# Tuning a nanobody against an E. coli integrase

The target is a site-specific integrase from Escherichia coli, possibly just one domain of it.

Target sequence: MCAPNTIDTYARGVNDWLAFCHSVALTAAVAGRDTVALYVRSLHTGRQLAAATIRHRLTVVRLYNDWLCEEGIRERNPVRRGVWKTEGKEKLV

Starting nanobody, numbered sequentially along the chain: QVQLQESGGGLVQPGGSLRLSCAASGTIYGLAIMGWYRQAPGKERELVASIIFPSRIEYAESVEGRFTISRDNVKNTLYLQMNSLKPEDTAMYYCRDWISNSWGQGTQVTVSS

Here is the predicted structure of the unmutated complex.
């Protein structure tokens, strides 16, 4: 019913990622795979978010970086298939 | 700081068309999550159309099939093509950038016979 809920969720995900990049003195244009791994660990270990929530956050970050690539702001998306494992499985797309 | 400026409003007859523009300045990463709201006199502001990243577009039911949101990331401009306009579409139209939480000042659309 509330159409803005999806938009707000995406915006929060992007802004959370941007804040994390800032906290490690990086911009979204240059943050690499190692930065994504640190972000995921901060969500899991530091903030103890559920696996489903972390997957959603990574989906948002991946889509945002796809868009940055399409805009020519960066060359490669740092979030790839299988960025982190769920129950010991690697997810390859 | 992102600043948004709408333009393209005006007076049009029922059944007519207008294209609204929202020019953005100060954006570092472009217009990743954007939308159009409208507010008619005495009514609450309502979301009309939104675009998230390259491909997710949503419309309010009242405008679906008649309005088309798009953006030009080279020009940092968001558009709303409004066709088959009705008197009920009369409102002040605002663009919004969700990343920076910025709003434009609005452009008036008036549809009258």
């Amino acid at each position: 019913m509330c159409a803005p809920n999806t938009i707000d969720t995406y915006a929060r995900g992007v802004n959370d990622w941007l804040a994390f990049c800032h906290s490690v003195a990086l911009t979204a244009a240059v943050a690499g795979r190692d930065t994504v791994a640190l972000y995921v660990r901060s969500l899991h270990t530091g903030r103890q978010l559920a696996a489903a929530t972390i997957r959603h956050r990574l989906t948002v970050v991946r889509l945002y970086n796809d868009w940055l690539c399409e805009e020519g702001i960066r060359e490669r998306n740092p979030v790839r298939r299988g960025v982190w494992k769920t129950e010991g499985k690697e997810k390859l797309v | 700081q992102v600043q948004l400026q709408e333009s393209g409003g005006g007076l049009v007859q029922p059944g007519g068309s207008l294209r609204l523009s929202c020019a953005a300045s100060g954006t570092i990463y472009g217009l990743a999550i954007m939308g159009w709201y409208r507010q008619a006199p005495g009514k609450e502001r309502e979301l009309v159309a939104s675009i998230i990243f390259p491909s997710r577009i949503e419309y309010a039911e009242s405008v679906e099939g008649r309005f088309t949101i798009s953006r030009d990331n080279v020009k940092n401009t968001l558009y709303l093509q409004m066709n088959s306009l009705k008197p009920e579409d009369t409102a002040m139209y605002y663009c919004r950038d969700w990343i920076s939480n910025s709003w434009g000042q609005g452009t008036q659309v008036t549809v009258s016979s």

All structures and binding effects described here are computed predictions, not measurements.

1. The first mutant puts tyrosine in place of the nanobody's Ile33 and tryptophan in place of Phe53. Predicted affinity falls sharply. In the starting design, Ile33 in CDR1 rests on the target's Tyr10 and Ala11, while Phe53 in CDR2 nestles among its Tyr10, Val14, Leu63, Tyr64 and Trp67. Larger rings may crowd this greasy surface, but the mutant finds no reliable binding position, so that remains a guess.

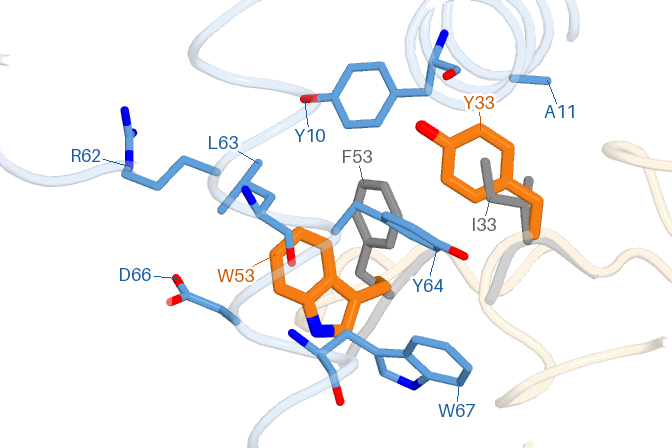
Tyr33 and Trp53 laid onto the earlier design's pose near target Tyr10, Tyr64 and Trp67, with old side chains gray, new ones orange and target residues blue. Throughout, dashed lines are the polar contacts of just the one model drawn; only those that persist from model to model count as bonds in the text.

2. Tyrosine in place of the binder's Ile33 now comes with histidine in place of Trp98, in CDR3. The predicted effect is strongly negative. Tyr33 touches the target's Ile7 instead of Tyr10 and Ala11. Trp98 lay against target Ile7 and Ala11 and hydrogen-bonded to Asp8, whereas histidine makes no lasting contact. Either swap could be responsible.

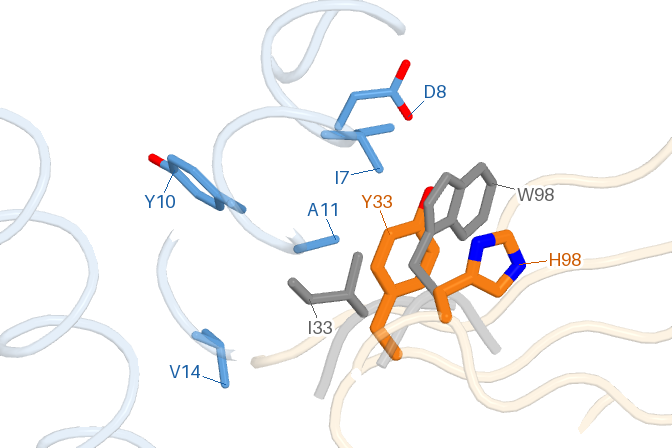
The Ile33-to-tyrosine and Trp98-to-histidine swaps beside target Ile7, Asp8, Tyr10 and Ala11.

3. With threonine in place of the binder's Ile33 and leucine in place of Phe53, the mutant comes out far behind in the prediction. Its placement is too uncertain to read contacts from. Threonine is smaller and more polar than isoleucine, and leucine lacks a flat ring, so the pair may cover the patch around target Tyr10 poorly.

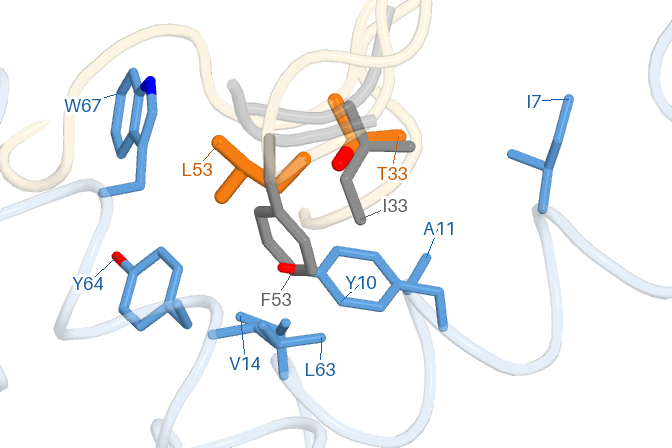
Threonine at 33 and leucine at 53, with target Tyr10, Ala11, Leu63 and Trp67.

4. Next is arginine in place of Pro54, in the binder's CDR2. Predicted affinity rises. Proline leaned on the target's Trp67, while arginine reaches Glu70 and forms a salt bridge, a pairing of opposite charges. That likely explains the gain, which comes even as binder Tyr29 loses touch with target Leu68. This becomes the best design so far.

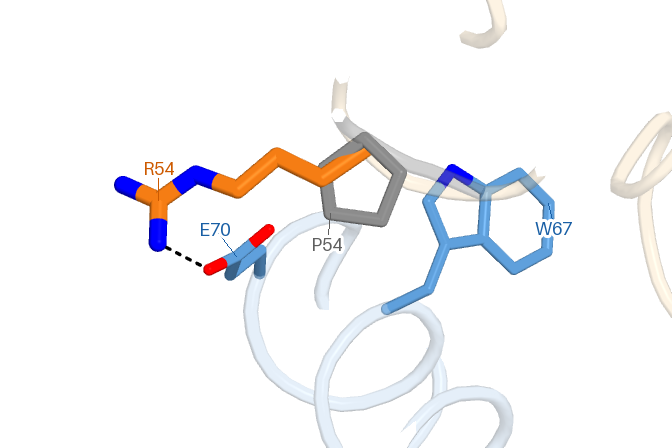
Arginine replacing Pro54, near target Trp67 and Glu70.

5. Aspartate in place of Glu58, also in CDR2, leaves predicted affinity about level. Glutamate only grazed the target's Cys2. The shorter acid meets Met1 and Cys2 and hydrogen-bonds to the Cys2 backbone, and binder Leu47 reaches Met1 too. Chain ends are often mobile, which may be why these contacts earn nothing. The swap is not kept.

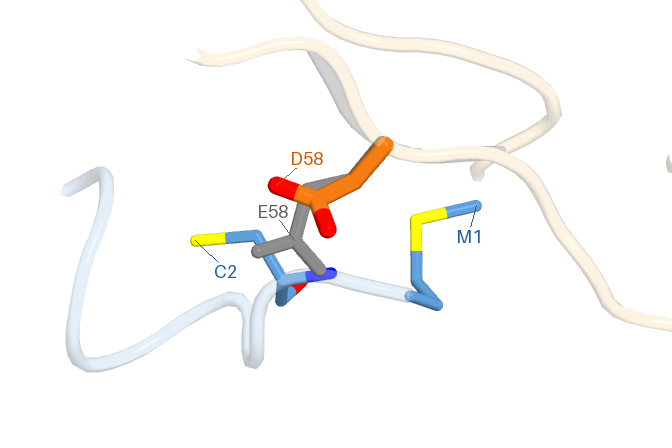
Aspartate replacing Glu58, beside target Met1 and Cys2.

6. This mutant carries tryptophan in place of the binder's Ile33 and valine in place of Trp98. It falls well behind the best design so far in the prediction, with no dependable bound arrangement. The original residues both touched target Ala11, and the swaps shift bulk from one to the other. Every mutant that alters Ile33 has fared badly, though always with a second swap present.

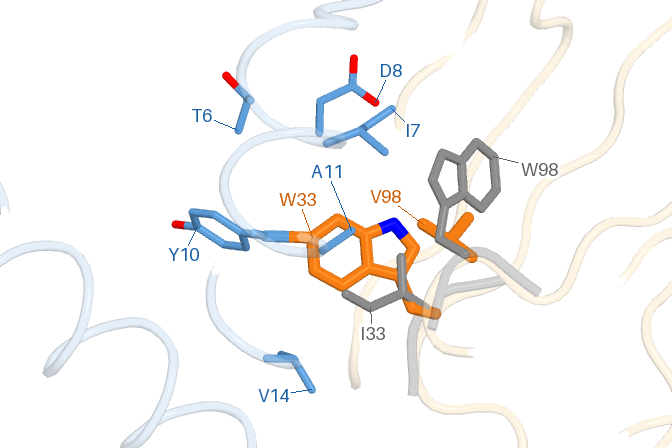
Tryptophan at 33 and valine at 98, with target Ile7, Asp8, Tyr10 and Ala11.

7. Tryptophan in place of the binder's Glu58 has an essentially neutral predicted effect. The large ring lies against the target's Cys2 and Pro4, where glutamate hardly reached. As with aspartate, extra contact at the tip of the target chain seems to count for little, and Glu58 stays.

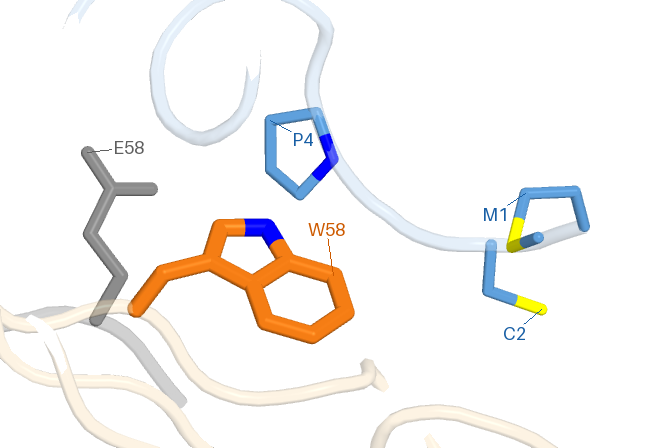
Tryptophan replacing Glu58, near target Met1, Cys2 and Pro4.

8. Two CDR3 swaps come together, isoleucine in place of Trp98 and aspartate in place of Ile99. Predicted affinity drops steeply. Ile98 keeps contact with the target's Ile7 but gives up Ala11 and the bond to Asp8. Ile99 sat against target Val14 and hydrogen-bonded through its backbone to Asn15, and aspartate only brushes them. A charge beside greasy Val14 is a plausible culprit, although it is not tested alone.

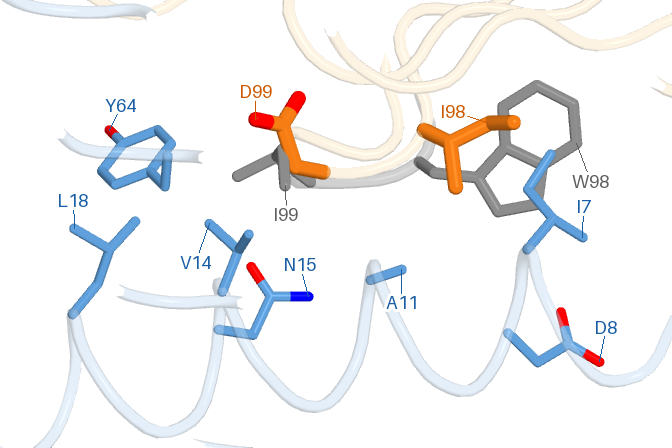
Isoleucine at 98 and aspartate at 99, with target Ile7, Asp8, Val14 and Asn15.

9. For arginine in place of Ala32, in the binder's CDR1, the predicted effect is heavily negative. Both side chains touch the target's Tyr64 and Trp67, and the only contact lost is between binder Tyr29 and target Ala28. That hardly accounts for so large a fall. Perhaps it is costly to tuck a charged group into this aromatic spot, away from water.

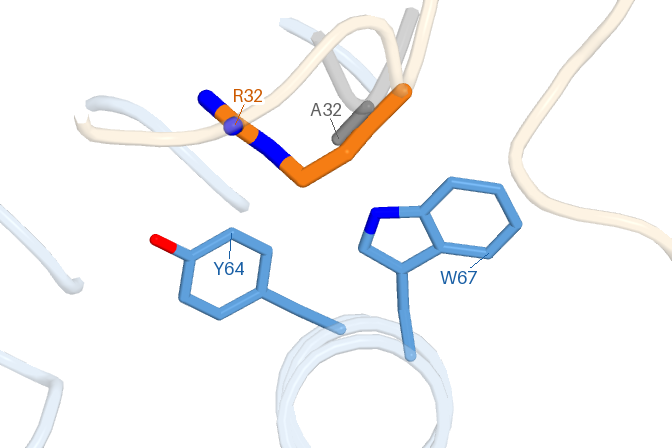
Arginine replacing Ala32, beside target Tyr64 and Trp67.

10. Aspartate in place of the binder's Tyr29, together with phenylalanine in place of Ile99, comes out far behind in the prediction. In the best design so far, Tyr29 of CDR1 touches the target's Leu18 and Ala28, and Ile99 touches Val14. An acid may suit the first site poorly, or a rigid ring the second. The model cannot place this mutant with confidence, so the cause stays open.

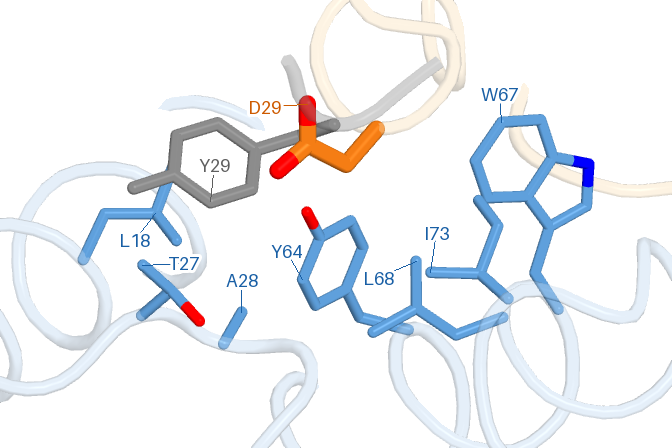
The Tyr29-to-aspartate swap, with target Leu18, Ala28, Tyr64 and Ile73.

11. The binder now gets tyrosine in place of Phe53 and valine in place of Ile99. Predicted affinity falls a long way. Valine preserves the contact with target Val14 and the backbone bond to Asn15. Tyr53 holds on to target Leu63, Tyr64 and Trp67 but loses Tyr10 and Val14. Suspicion therefore falls on tyrosine, whose added hydroxyl may fit badly in a nonpolar hollow.

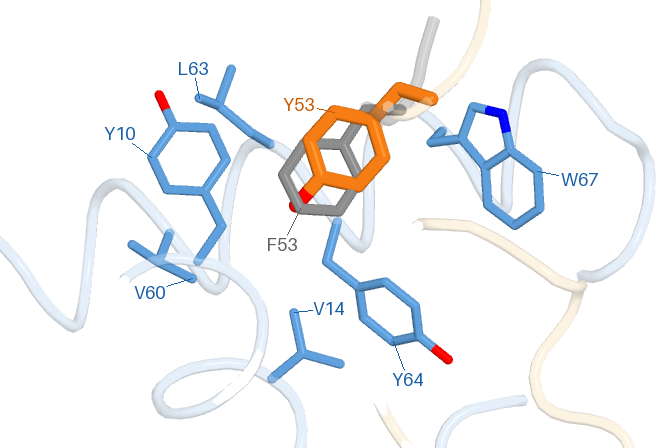
The Phe53-to-tyrosine swap among target Tyr10, Val14, Leu63, Tyr64 and Trp67.

12. Leucine in place of the binder's Ile99 makes no real difference to predicted affinity. It keeps the target's Val14 and the backbone bond to Asn15, and also reaches Ala11. The position seems to accept either shape of branched, greasy side chain. The best design so far is unchanged.

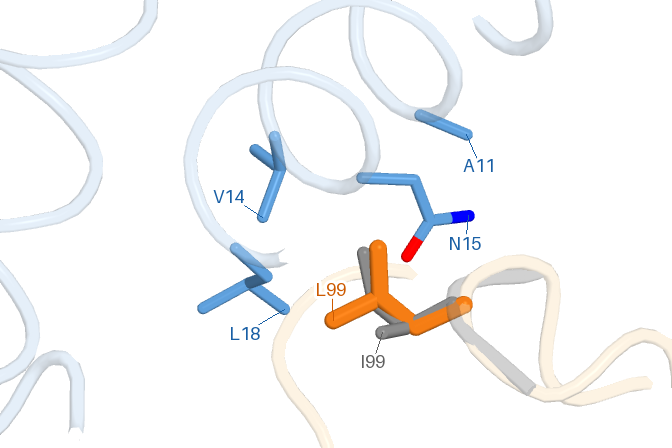
Leucine replacing Ile99, near target Ala11, Val14 and Asn15.

13. Proline in place of the binder's Ala32 is paired with valine in place of Ile99, and the mutant comes out ahead in the prediction. Both keep their predecessors' target partners: Tyr64 and Trp67 for proline, Val14 and Asn15 for valine. Binder Tyr29 shifts, leaving target Ala28 for Ala29 and Leu68 and making a backbone hydrogen bond to Trp67. Proline may steady CDR1 in a useful shape, but the credit cannot be split. Both swaps join the best design so far.

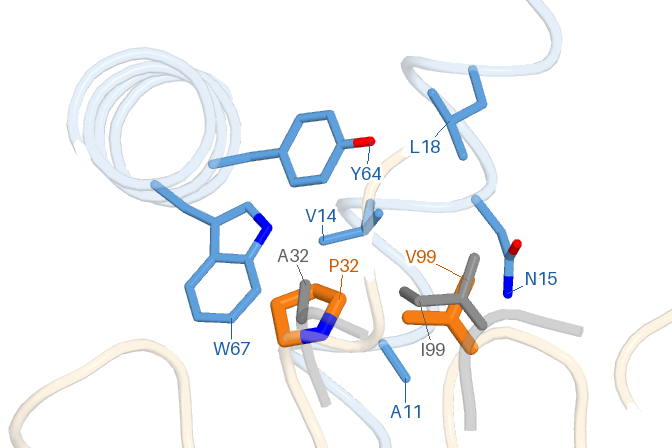
Proline at 32 and valine at 99, with target Val14, Asn15, Tyr64 and Trp67.

14. At the same binder positions come methionine in place of Pro32 and leucine in place of Val99. Predicted affinity holds roughly steady. Methionine still meets the target's Tyr64 and Trp67, and leucine again adds Ala11. Since a long, uncharged side chain is tolerated at 32, arginine's trouble there probably involved more than length, and proline's rigidity looks optional. Neither swap is kept.

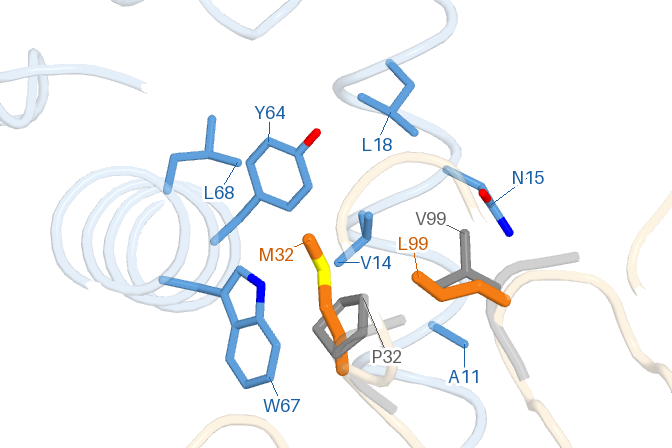
Methionine at 32 and leucine at 99, with target Ala11, Val14, Tyr64 and Trp67.

15. This mutant has arginine in place of the binder's Gly30 and alanine in place of Trp98. The predicted effect is positive. Glycine scarcely touched the target's Trp67, whereas Arg30 lies along it, bonds to it through the backbone and forms a salt bridge with Glu71. Ala98 retains only target Ile7, giving up Asp8 and Ala11. Elsewhere, binder Ile33, Leu47 and Ile52 pick up target Ile7, Asn5 and Thr6 respectively, while binder Tyr29 loses its recent gains. The salt bridge may help, as may the room freed by alanine, but neither swap is tested alone. Trp98 is evidently dispensable here, and the pair is carried forward.

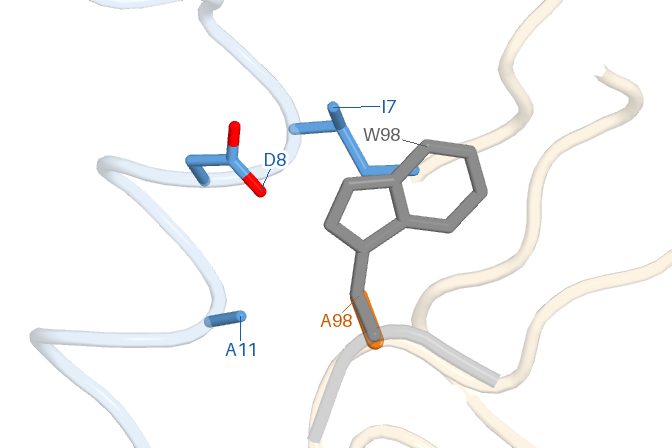
The Trp98-to-alanine swap beside target Ile7, Asp8 and Ala11.

16. With leucine in place of Ile52 and isoleucine in place of Phe53, both in CDR2, predicted affinity falls. Leu52 keeps the target's Thr6, Ile7 and Tyr10. Ile53 stays with Leu63 and Tyr64 but no longer reaches Tyr10, Val14 or Trp67, suggesting that it cannot span the hollow as phenylalanine does. A new salt bridge from binder Arg30 to target Glu70 does not make up the difference.

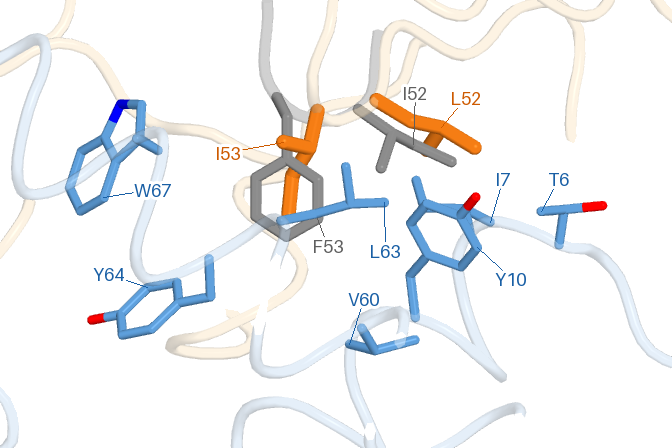
Leucine at 52 and isoleucine at 53, with target Ile7, Tyr10, Leu63 and Trp67.

17. Histidine in place of Tyr29 and tyrosine in place of Arg30 put this CDR1 mutant behind in the prediction. Tyr29 was touching the target's Ile73, and histidine finds no steady partner. Tyr30 covers target Trp67, Glu71 and Ile73, but the salt bridge and backbone bond are gone. The result fits a role for the positive charge, though the loss of Tyr29 may contribute.

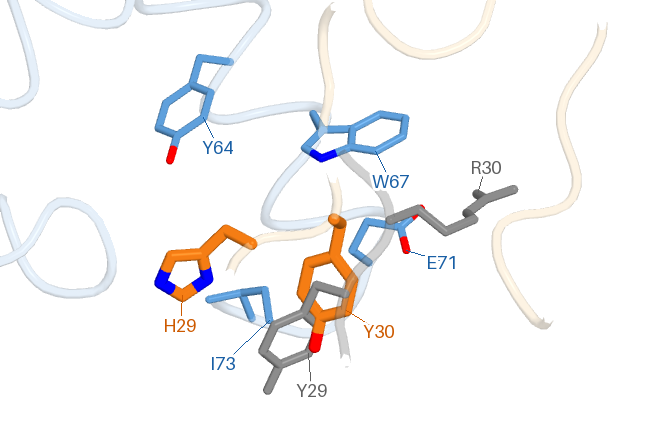
Histidine at 29 and tyrosine at 30, near target Trp67, Glu71 and Ile73.

18. Methionine in place of Arg56, in the binder's CDR2, leaves predicted affinity much as it was. Arginine both rested against the target's Tyr10 and hydrogen-bonded to it, while methionine keeps just the nonpolar contact. That bond appears to add little. The best design so far retains Arg56.

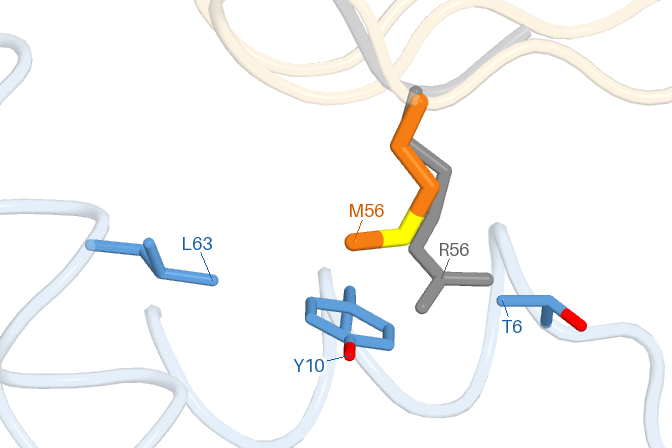
Methionine replacing Arg56, near target Thr6, Tyr10 and Leu63.

19. Proline returns in place of the binder's Arg54, alongside asparagine in place of Glu58. The predicted effect is negative. Proline goes back to the target's Trp67, and the salt bridge with Glu70 disappears. Glu58, which by now hydrogen-bonds to target Thr6, gives way to a residue that hardly reaches it. Losing arginine is the likelier cause, given its solo gain in mutant 4, but both swaps may matter.

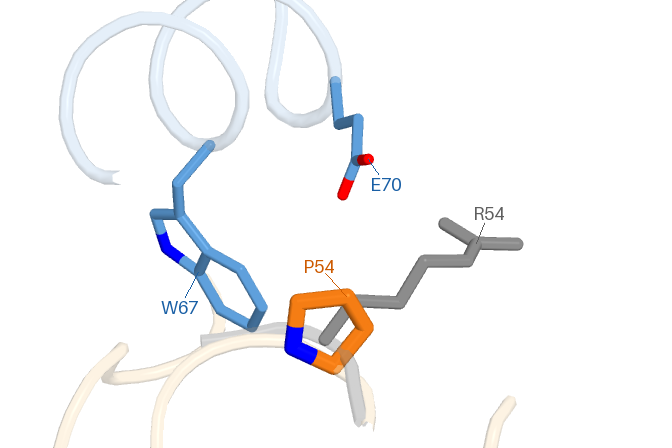
The Arg54-to-proline swap beside target Trp67 and Glu70.

The best design overall is mutant 15, which differs from the starting nanobody by Arg30, Pro32, Arg54, Ala98 and Val99. Its predicted affinity is far higher than at the start, and its interface is modelled with confidence.

Final sequence: QVQLQESGGGLVQPGGSLRLSCAASGTIYRLPIMGWYRQAPGKERELVASIIFRSRIEYAESVEGRFTISRDNVKNTLYLQMNSLKPEDTAMYYCRDAVSNSWGQGTQVTVSS

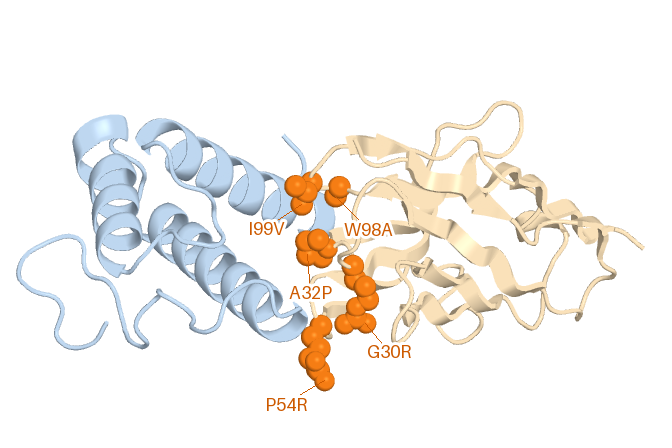
The whole final complex, target pale blue and binder pale orange, with side chains that differ from the start as orange spheres.

The predictions favor a binder with a greasy center and positive charges at the rim. At the center, binder Phe53 spans the target's Tyr10, Val14, Leu63, Tyr64 and Trp67, with binder Ile33 and Ile52 covering target Ile7 and Tyr10. Binder position 32 suits an uncharged side chain against target Tyr64 and Trp67, and position 99 suits valine, leucine or isoleucine against Val14. At the rim, binder Arg54 pairs with target Glu70, the only gain traced to a single swap. Binder Arg30 pairs with target Glu71, and the unchanged Arg96 with Asp8. Position 98 can be small, at least alongside Arg30.

The predictions argue against arginine at binder position 32. Less directly, since these swaps came in pairs, they discourage replacing Phe53, Ile33 or Tyr29, or putting an acid at 99. Extra contacts with the tip of the target chain bring no predicted benefit.